# Reading an antibody interface with a peptidase M60 domain-containing protein

The target is a peptidase M60 domain-containing protein.

Target sequence (residues cited without a prefix): MTANNSWPKLTTYFQKNIADRNFNLGDNDLKMIMFHQLWLGFGDDFYIKLSKTTRENRPAVSTDAEKMRYFMLSACQIAQKDLSDFFRKWGFKVDESVYTAIADLNLPAPMQDLTTLRD

Starting antibody Fv (heavy chain H: and light chain L:, each numbered sequentially): VH: EVQLVESGAEVKKPGSSVKVSCKASGDTRDGAYISWVRQAPGQGLEWMGGIHTVLQTANYAQKFQGRVTITADESTSTAYMELSSLRSEDTAVYYCARRSVIRVSSDGRIIYLAVWGQGTTVTVSS VL: QSALTQPASVSGSLGQSVTISCTGSSSDGGDLDSVSWYQQHPGKAPNLMIYDTYRASGVSNRFSGSKSGNTASLTISGLQAEDEADYYCSSVTESNLQVFGGGTKLTVL

Structure prediction before any mutation:
Amino acid sequence: MTANNSWPKLTTYFQKNIADRNFNLGDNDLKMIMFHQLWLGFGDDFYIKLSKTTRENRPAVSTDAEKMRYFMLSACQIAQKDLSDFFRKWGFKVDESVYTAIADLNLPAPMQDLTTLRD
Amino acid sequence: EVQLVESGAEVKKPGSSVKVSCKASGDTRDGAYISWVRQAPGQGLEWMGGIHTVLQTANYAQKFQGRVTITADESTSTAYMELSSLRSEDTAVYYCARRSVIRVSSDGRIIYLAVWGQGTTVTVSS
Amino acid sequence: QSALTQPASVSGSLGQSVTISCTGSSSDGGDLDSVSWYQQHPGKAPNLMIYDTYRASGVSNRFSGSKSGNTASLTISGLQAEDEADYYCSSVTESNLQVFGGGTKLTVL
């Protein structure tokens, strides 16, 4: 994932005001940049743990909104960081209750702005 | 406006188990964490544990570890607390409460129990 | 697990002020994080009064919260008969474990 030419897409996307960003409607290349930034921030173990946790918990999620909520919360729990700012900057379009539920995990913010990570 | 309604009073024998329910109604958008707090007659408040209802991850006070199980059914907006191997000293009122968190800085958080259920009286007698 | 220490009782006359303290303990001298305060009348569920230093919705401005070091304080001014109740402080540790103080019985004379 590190050697693709999708970084200019990120630059264009982040030139929009946050209110105009919509991650849910982004193309696959753009979405993969978001996942790649989480890998840059937290390493291989992050996705190994996410896959393992999802297999073991068998979440009862059926809609895209439920799947996105589960991903966002699980990402925070596994990283042990409140990733709300990262998700908001990426323009995740979710009910505000998702961010309330992230706050309820009682986790610290990341020490760096993961949206600035590049390779 | 959120309300928490608990199940009715219970009378139990020593050695049995009790399962108390806590149903959230109204605007439930303002929290995913339900705490359980008990109060024996004439005594103070004692936190037993809580659950993050979306991730289904529970935290337990050490005193109750192994005897308490806290679960949640998100589809019915209901949390449950089950206490096993009951003893007479488990006679108490059992409250559920919805926890709220406000982030005030990268490291600072304010955490409080915003809404409380009415309490469920559990009496354990031989 | 941290403990929160409150006086067992306090008293004051109608119209006066009282202060209830809530002191955390720490093996390494850490400061007390945010504390919430709850009022409980006999036979009723606890009710949120203060979160950190802010009043909960609908709570009279006679109630105020403050903190300094490892002590949080609840001050009730202009005491009224209905203020007679039990008062509890509480905090949540970084491990998601909640702790309550032992409670303080306020008597209005």

Every structure and binding outcome below is computed rather than measured.

## 1. H:H52A

In CDR-H2, H:H52 rests against L73, D104 and L105 and hydrogen-bonds to the backbone of A101. What happens if it becomes alanine?

Prediction: A large predicted loss, with no reliable bound model. A methyl group probably cannot replace either the ring's packing or its hydrogen bond.

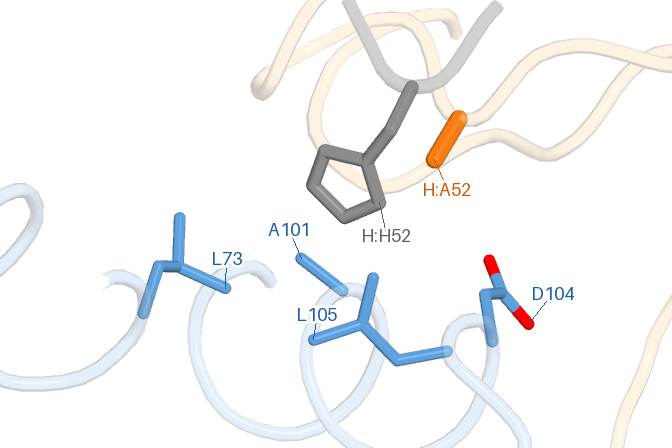
H:H52A, with the old side chain gray, the new one orange, and target residues L73, A101, D104 and L105 blue. Only one of the repeated predictions is pictured each time, with dashes for its possible hydrogen bonds; the text goes by what most predictions agree on, which may be fewer bonds.

## 2. H:A32P

H:A32 in CDR-H1 touches A101, and its backbone hydrogen-bonds to D104. How does proline fare here?

Prediction: Predicted binding is about unchanged. Proline keeps the A101 contact but has no amide hydrogen to donate. The backbone of H:Y33 bonds to D104 instead, which may compensate.

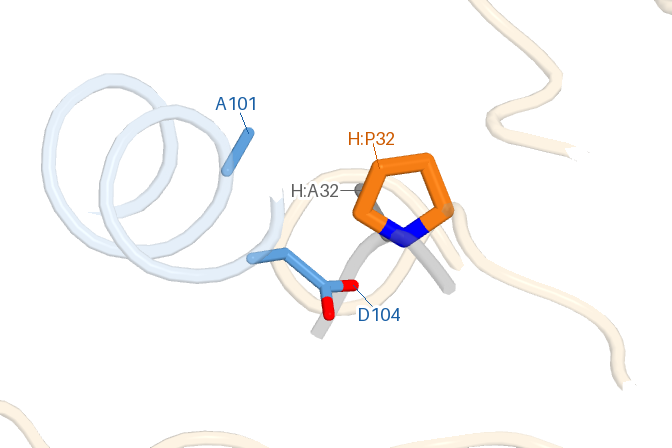
H:A32P beside target residues A101 and D104.

## 3. H:R103Y/H:S106I

In CDR-H3, H:R103 forms a salt bridge with D82, while H:S106 pairs backbone to backbone with A109. What do tyrosine and isoleucine do in their places?

Prediction: The pair brings a large predicted loss, and the antibody cannot be placed with confidence. Removing the charge is a plausible cause, though this variant cannot separate the substitutions.

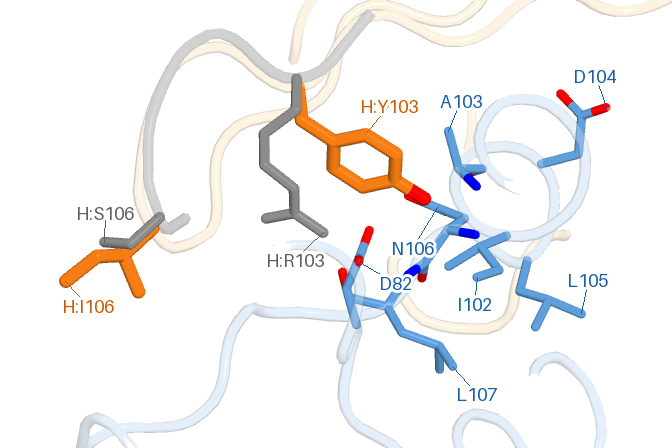
H:R103Y/H:S106I laid onto the parent's pose, near target residues D82 and I102 through L107.

## 4. H:Y33G

H:Y33 in CDR-H1 lies against D104. What follows if glycine takes its place?

Prediction: The predicted loss is large, leaving no dependable pose. Glycine removes the side chain and frees the backbone, which may unsettle the loop facing D104.

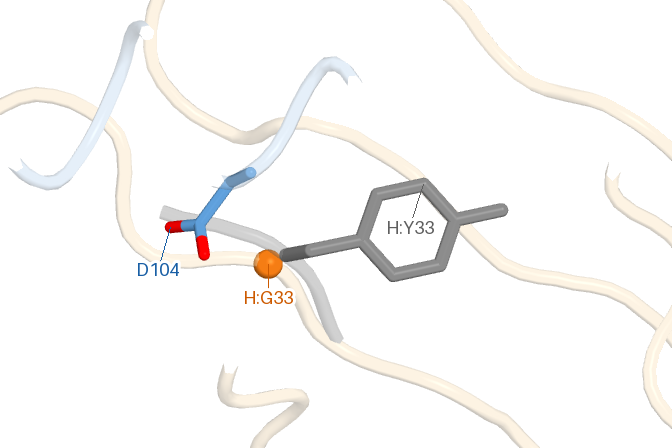
H:Y33G laid onto the parent's pose, beside target residue D104.

## 5. H:L55F

H:L55 in CDR-H2 nestles among the helical residues Y70, L73, Q77 and L105. How does this largely nonpolar patch receive phenylalanine?

Prediction: A large predicted loss follows, without a convincing complex. The rigid ring may be too bulky for a space that accommodates leucine.

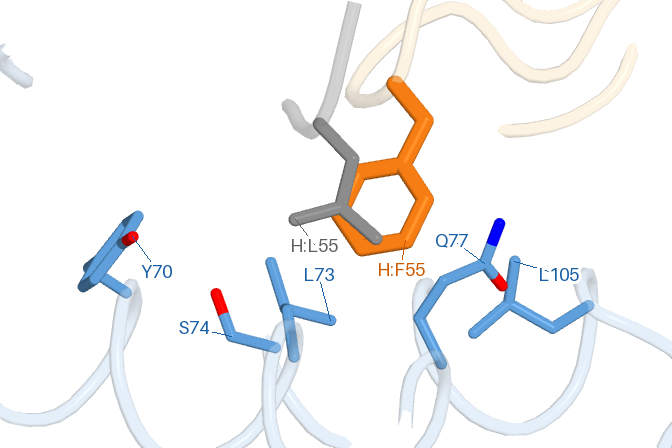
H:L55F among target residues Y70, L73, S74, Q77 and L105.

## 6. L:N96L

L:N96 in CDR-L3 only grazes L105 and N106. Does changing it to leucine matter?

Prediction: It gives a large predicted loss and no trustworthy pose. The faint original contacts do not explain so large an effect.

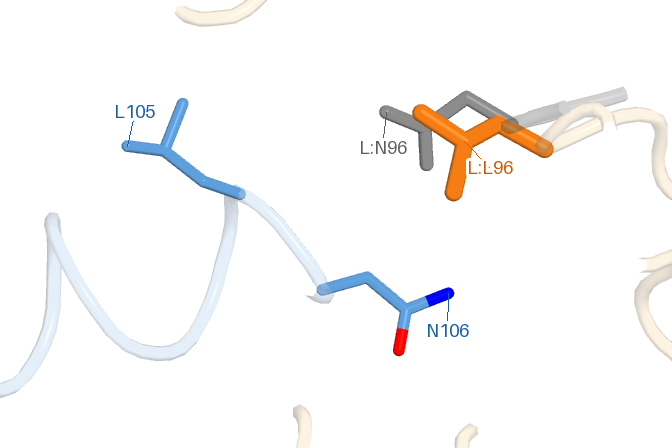
L:N96L beside target residues L105 and N106.

## 7. H:H52M

Return to H:H52, which meets L73, D104 and L105 and bonds to the A101 backbone. What does methionine offer here?

Prediction: A predicted loss, though milder than with alanine. Methionine retains only the L105 contact, and neighboring contacts rearrange. Its bulk probably replaces some of histidine's packing, but it cannot supply the hydrogen bond.

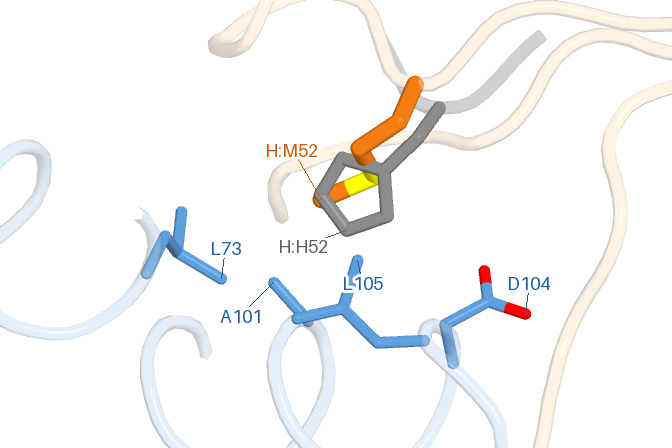
H:H52M with target residues L73, A101, D104 and L105.

## 8. H:R103Y

What if H:R103, the salt-bridge partner of D82, becomes tyrosine while H:S106 stays in place?

Prediction: This substitution alone produces a large predicted loss, with no settled binding mode. It could therefore account for variant 3. Tyrosine can hydrogen-bond, but the acidic D82 probably calls for a positive charge.

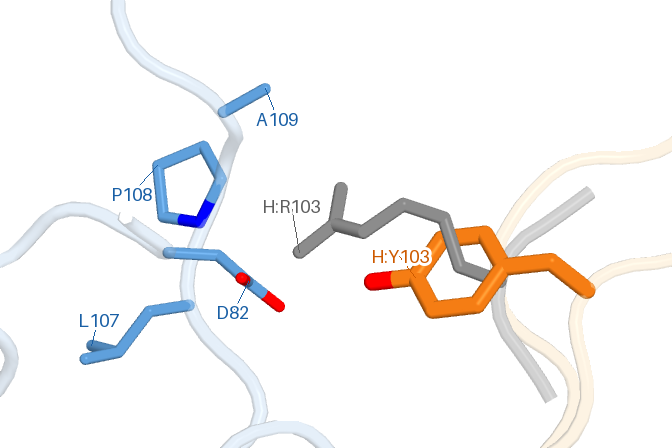
H:R103Y laid onto the parent's pose, with target residues D82, L107, P108 and A109.

## 9. H:R103M/H:R109L

H:R103 pairs with D82, and H:R109, also in CDR-H3, hydrogen-bonds to the L107 backbone. How do methionine and leucine compare?

Prediction: The result is a large predicted loss, with no reliable structure to inspect. Neither side chain can reproduce arginine's polar interactions, which is the likely problem. The separate cost of H:R109L is unknown.

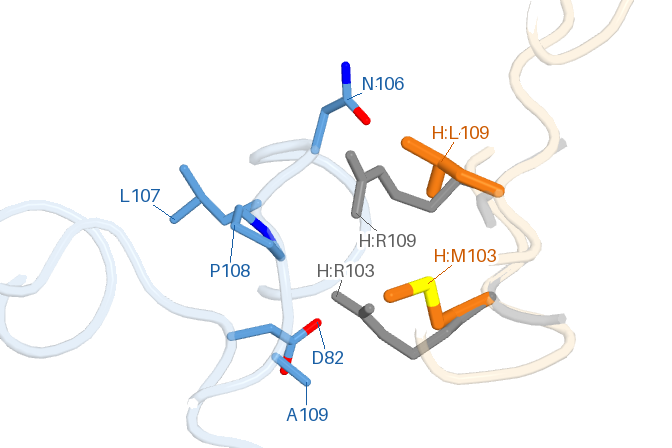
H:R103M/H:R109L laid onto the parent's pose, near target residues D82 and N106 through A109.

## 10. L:N96I

Consider again L:N96, in glancing contact with L105 and N106. What does isoleucine do?

Prediction: Predicted binding holds level, although isoleucine makes no persistent target contact. Since its isomer leucine is so costly, shape may matter more here than polarity, but the contacts do not show how.

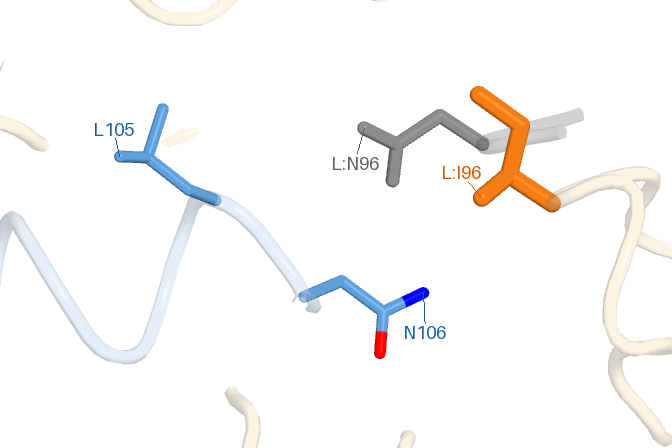
L:N96I beside target residues L105 and N106.

## 11. H:V54I

H:V54 in CDR-H2 leans on R69 and L73, a helical turn apart. What difference does isoleucine's extra carbon make?

Prediction: A predicted gain, and this variant becomes the parent sequence. The partners remain R69 and L73, so the larger side chain probably fills the space against their nonpolar portions more fully.

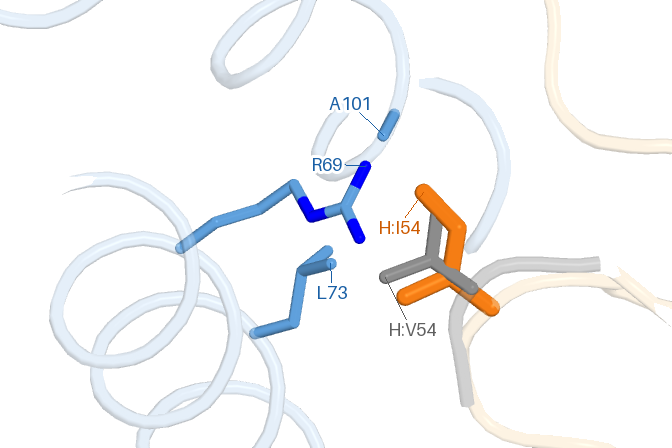
H:V54I with target residues R69, L73 and A101.

## 12. H:D107N

H:D107 in CDR-H3 hydrogen-bonds to the backbone of A109. What happens when asparagine removes its charge?

Prediction: There is no appreciable predicted change, and the parent sequence stays. Asparagine also bonds to the A109 backbone, suggesting that this contact needs no charge.

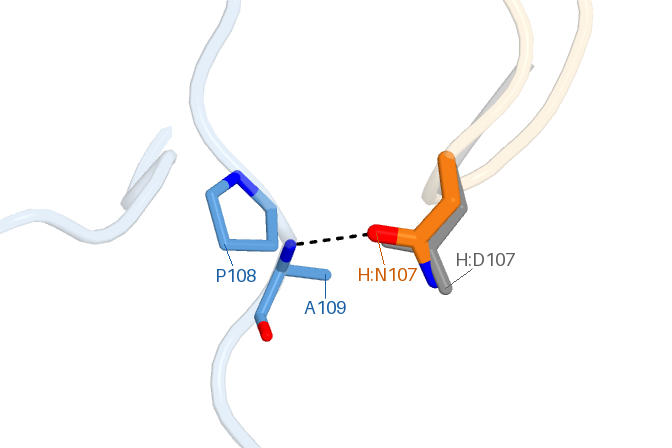
H:D107N beside target residues P108 and A109.

## 13. H:Y33K

H:Y33 sits against the acidic D104. How does a positively charged lysine perform there?

Prediction: Neither a predicted gain nor a loss emerges, so tyrosine stays. Lysine touches D104 and bonds to it through its own backbone, without forming a salt bridge. Taken with glycine, this suggests that a side chain matters here but need not be aromatic.

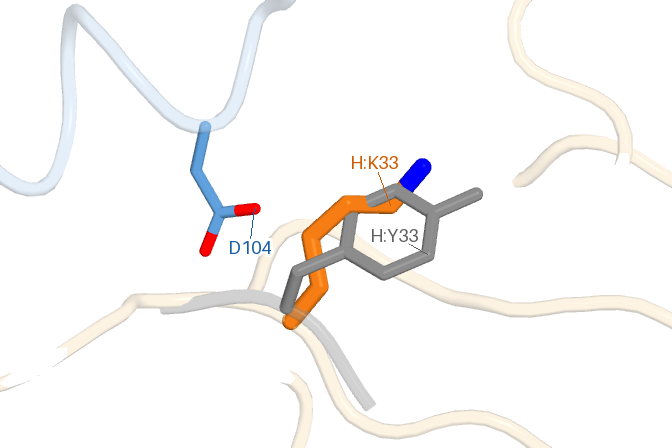
H:Y33K beside target residue D104.

## 14. H:I111F

H:I111 in CDR-H3 contacts N106, in the loop just past a target helix. What comes of putting phenylalanine here?

Prediction: The substitution yields a predicted gain and joins H:V54I in the parent sequence. Phenylalanine still meets N106, perhaps offering its amide a broader, flatter surface. Elsewhere, H:R109 reaches A103 and H:R29 reaches S97, while H:A32 leaves A101.

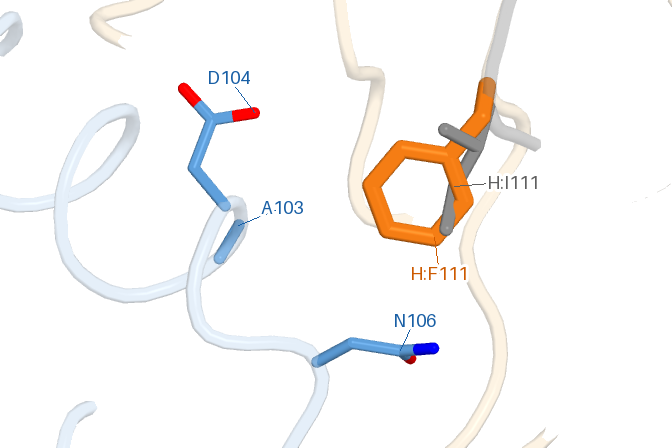
H:I111F with target residues A103, D104 and N106.

## 15. H:G31S

H:G31 in CDR-H1 brushes T100 and D104. Does adding a serine side chain change anything?

Prediction: Predicted binding is much the same, and glycine is kept. Serine only skims D104, so its hydroxyl apparently finds no useful partner.

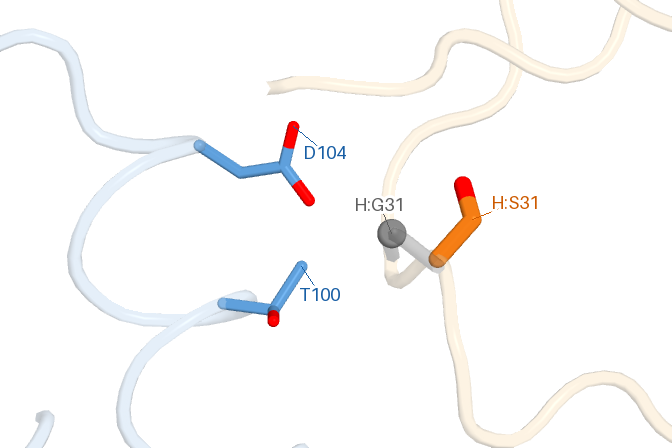
H:G31S near target residues T100 and D104.

## 16. H:I54M

H:I54 now presses against R69 and L73. How does the longer, unbranched methionine compare?

Prediction: The two are about even in predicted binding, so isoleucine remains. Methionine keeps both partners and also reaches A101, but the cost of ordering a flexible side chain may offset that contact.

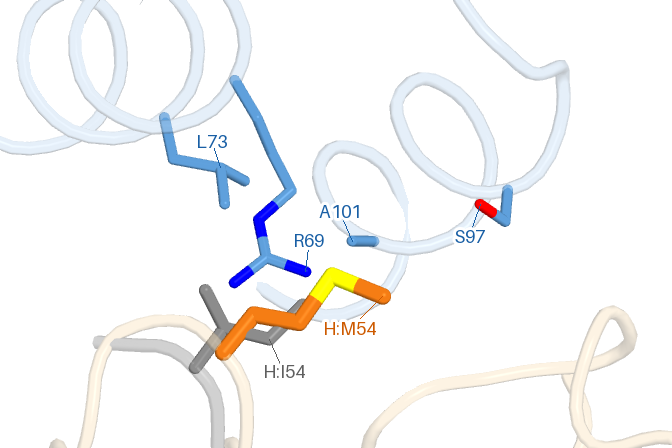
H:I54M with target residues R69, L73, S97 and A101.

## 17. H:Y33T/H:D107N

H:Y33 rests on D104, and H:D107 bonds to the A109 backbone. What do threonine and asparagine do together?

Prediction: They give a predicted gain, and both enter the parent sequence. H:T33 hydrogen-bonds to D104 through both backbone and hydroxyl, H:N107 keeps the A109 bond, and H:R29 gains a salt bridge with D95. A short hydroxyl donor suits a carboxylate, and H:D107N alone makes little difference in an earlier parent. Threonine is thus a plausible contributor, but it is never tested alone, so the gain belongs to the pair.

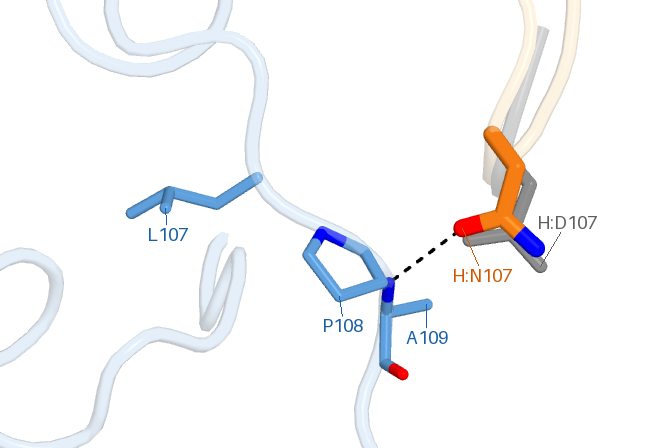
The H:D107N substitution beside target residues L107, P108 and A109.

## What does this target want from a binder?

The best design overall is variant 17, which carries H:Y33T/H:V54I/H:D107N/H:I111F. It shows a large predicted gain over the start and has a confidently modelled interface.

Final sequence: VH: EVQLVESGAEVKKPGSSVKVSCKASGDTRDGATISWVRQAPGQGLEWMGGIHTILQTANYAQKFQGRVTITADESTSTAYMELSSLRSEDTAVYYCARRSVIRVSSNGRIFYLAVWGQGTTVTVSS VL: QSALTQPASVSGSLGQSVTISCTGSSSDGGDLDSVSWYQQHPGKAPNLMIYDTYRASGVSNRFSGSKSGNTASLTISGLQAEDEADYYCSSVTESNLQVFGGGTKLTVL

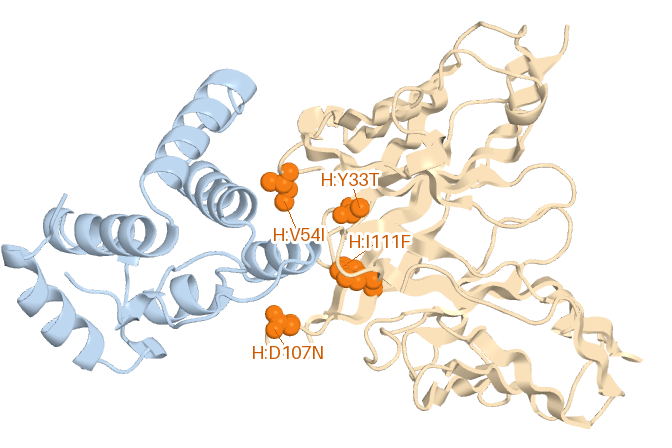
The whole final complex, with the target pale blue, the binder pale orange and side chains that differ from the start as orange spheres.

Against the helical patch around L73 and L105, the predictions favor closely fitted CDR-H2 side chains. That means histidine at H:52 for packing plus a bond to the A101 backbone, isoleucine or methionine at H:54, and leucine at H:55.

Around D104 they favor hydrogen-bond donors, supplied by the CDR-H1 backbone, H:T33 and H:R99, though tyrosine and lysine are also accommodated at H:33. Toward the target's loops, they favor arginine at H:103 facing D82, alongside H:R109, and phenylalanine at H:111 against N106. Either aspartate or asparagine at H:107 can hold the A109 backbone.

The predictions argue against alanine or methionine at H:52, phenylalanine at H:55, glycine at H:33, uncharged replacements for H:R103, and leucine at L:96. Added bulk has to suit its site: the same phenylalanine brings a predicted gain at H:111 and a large predicted loss at H:55.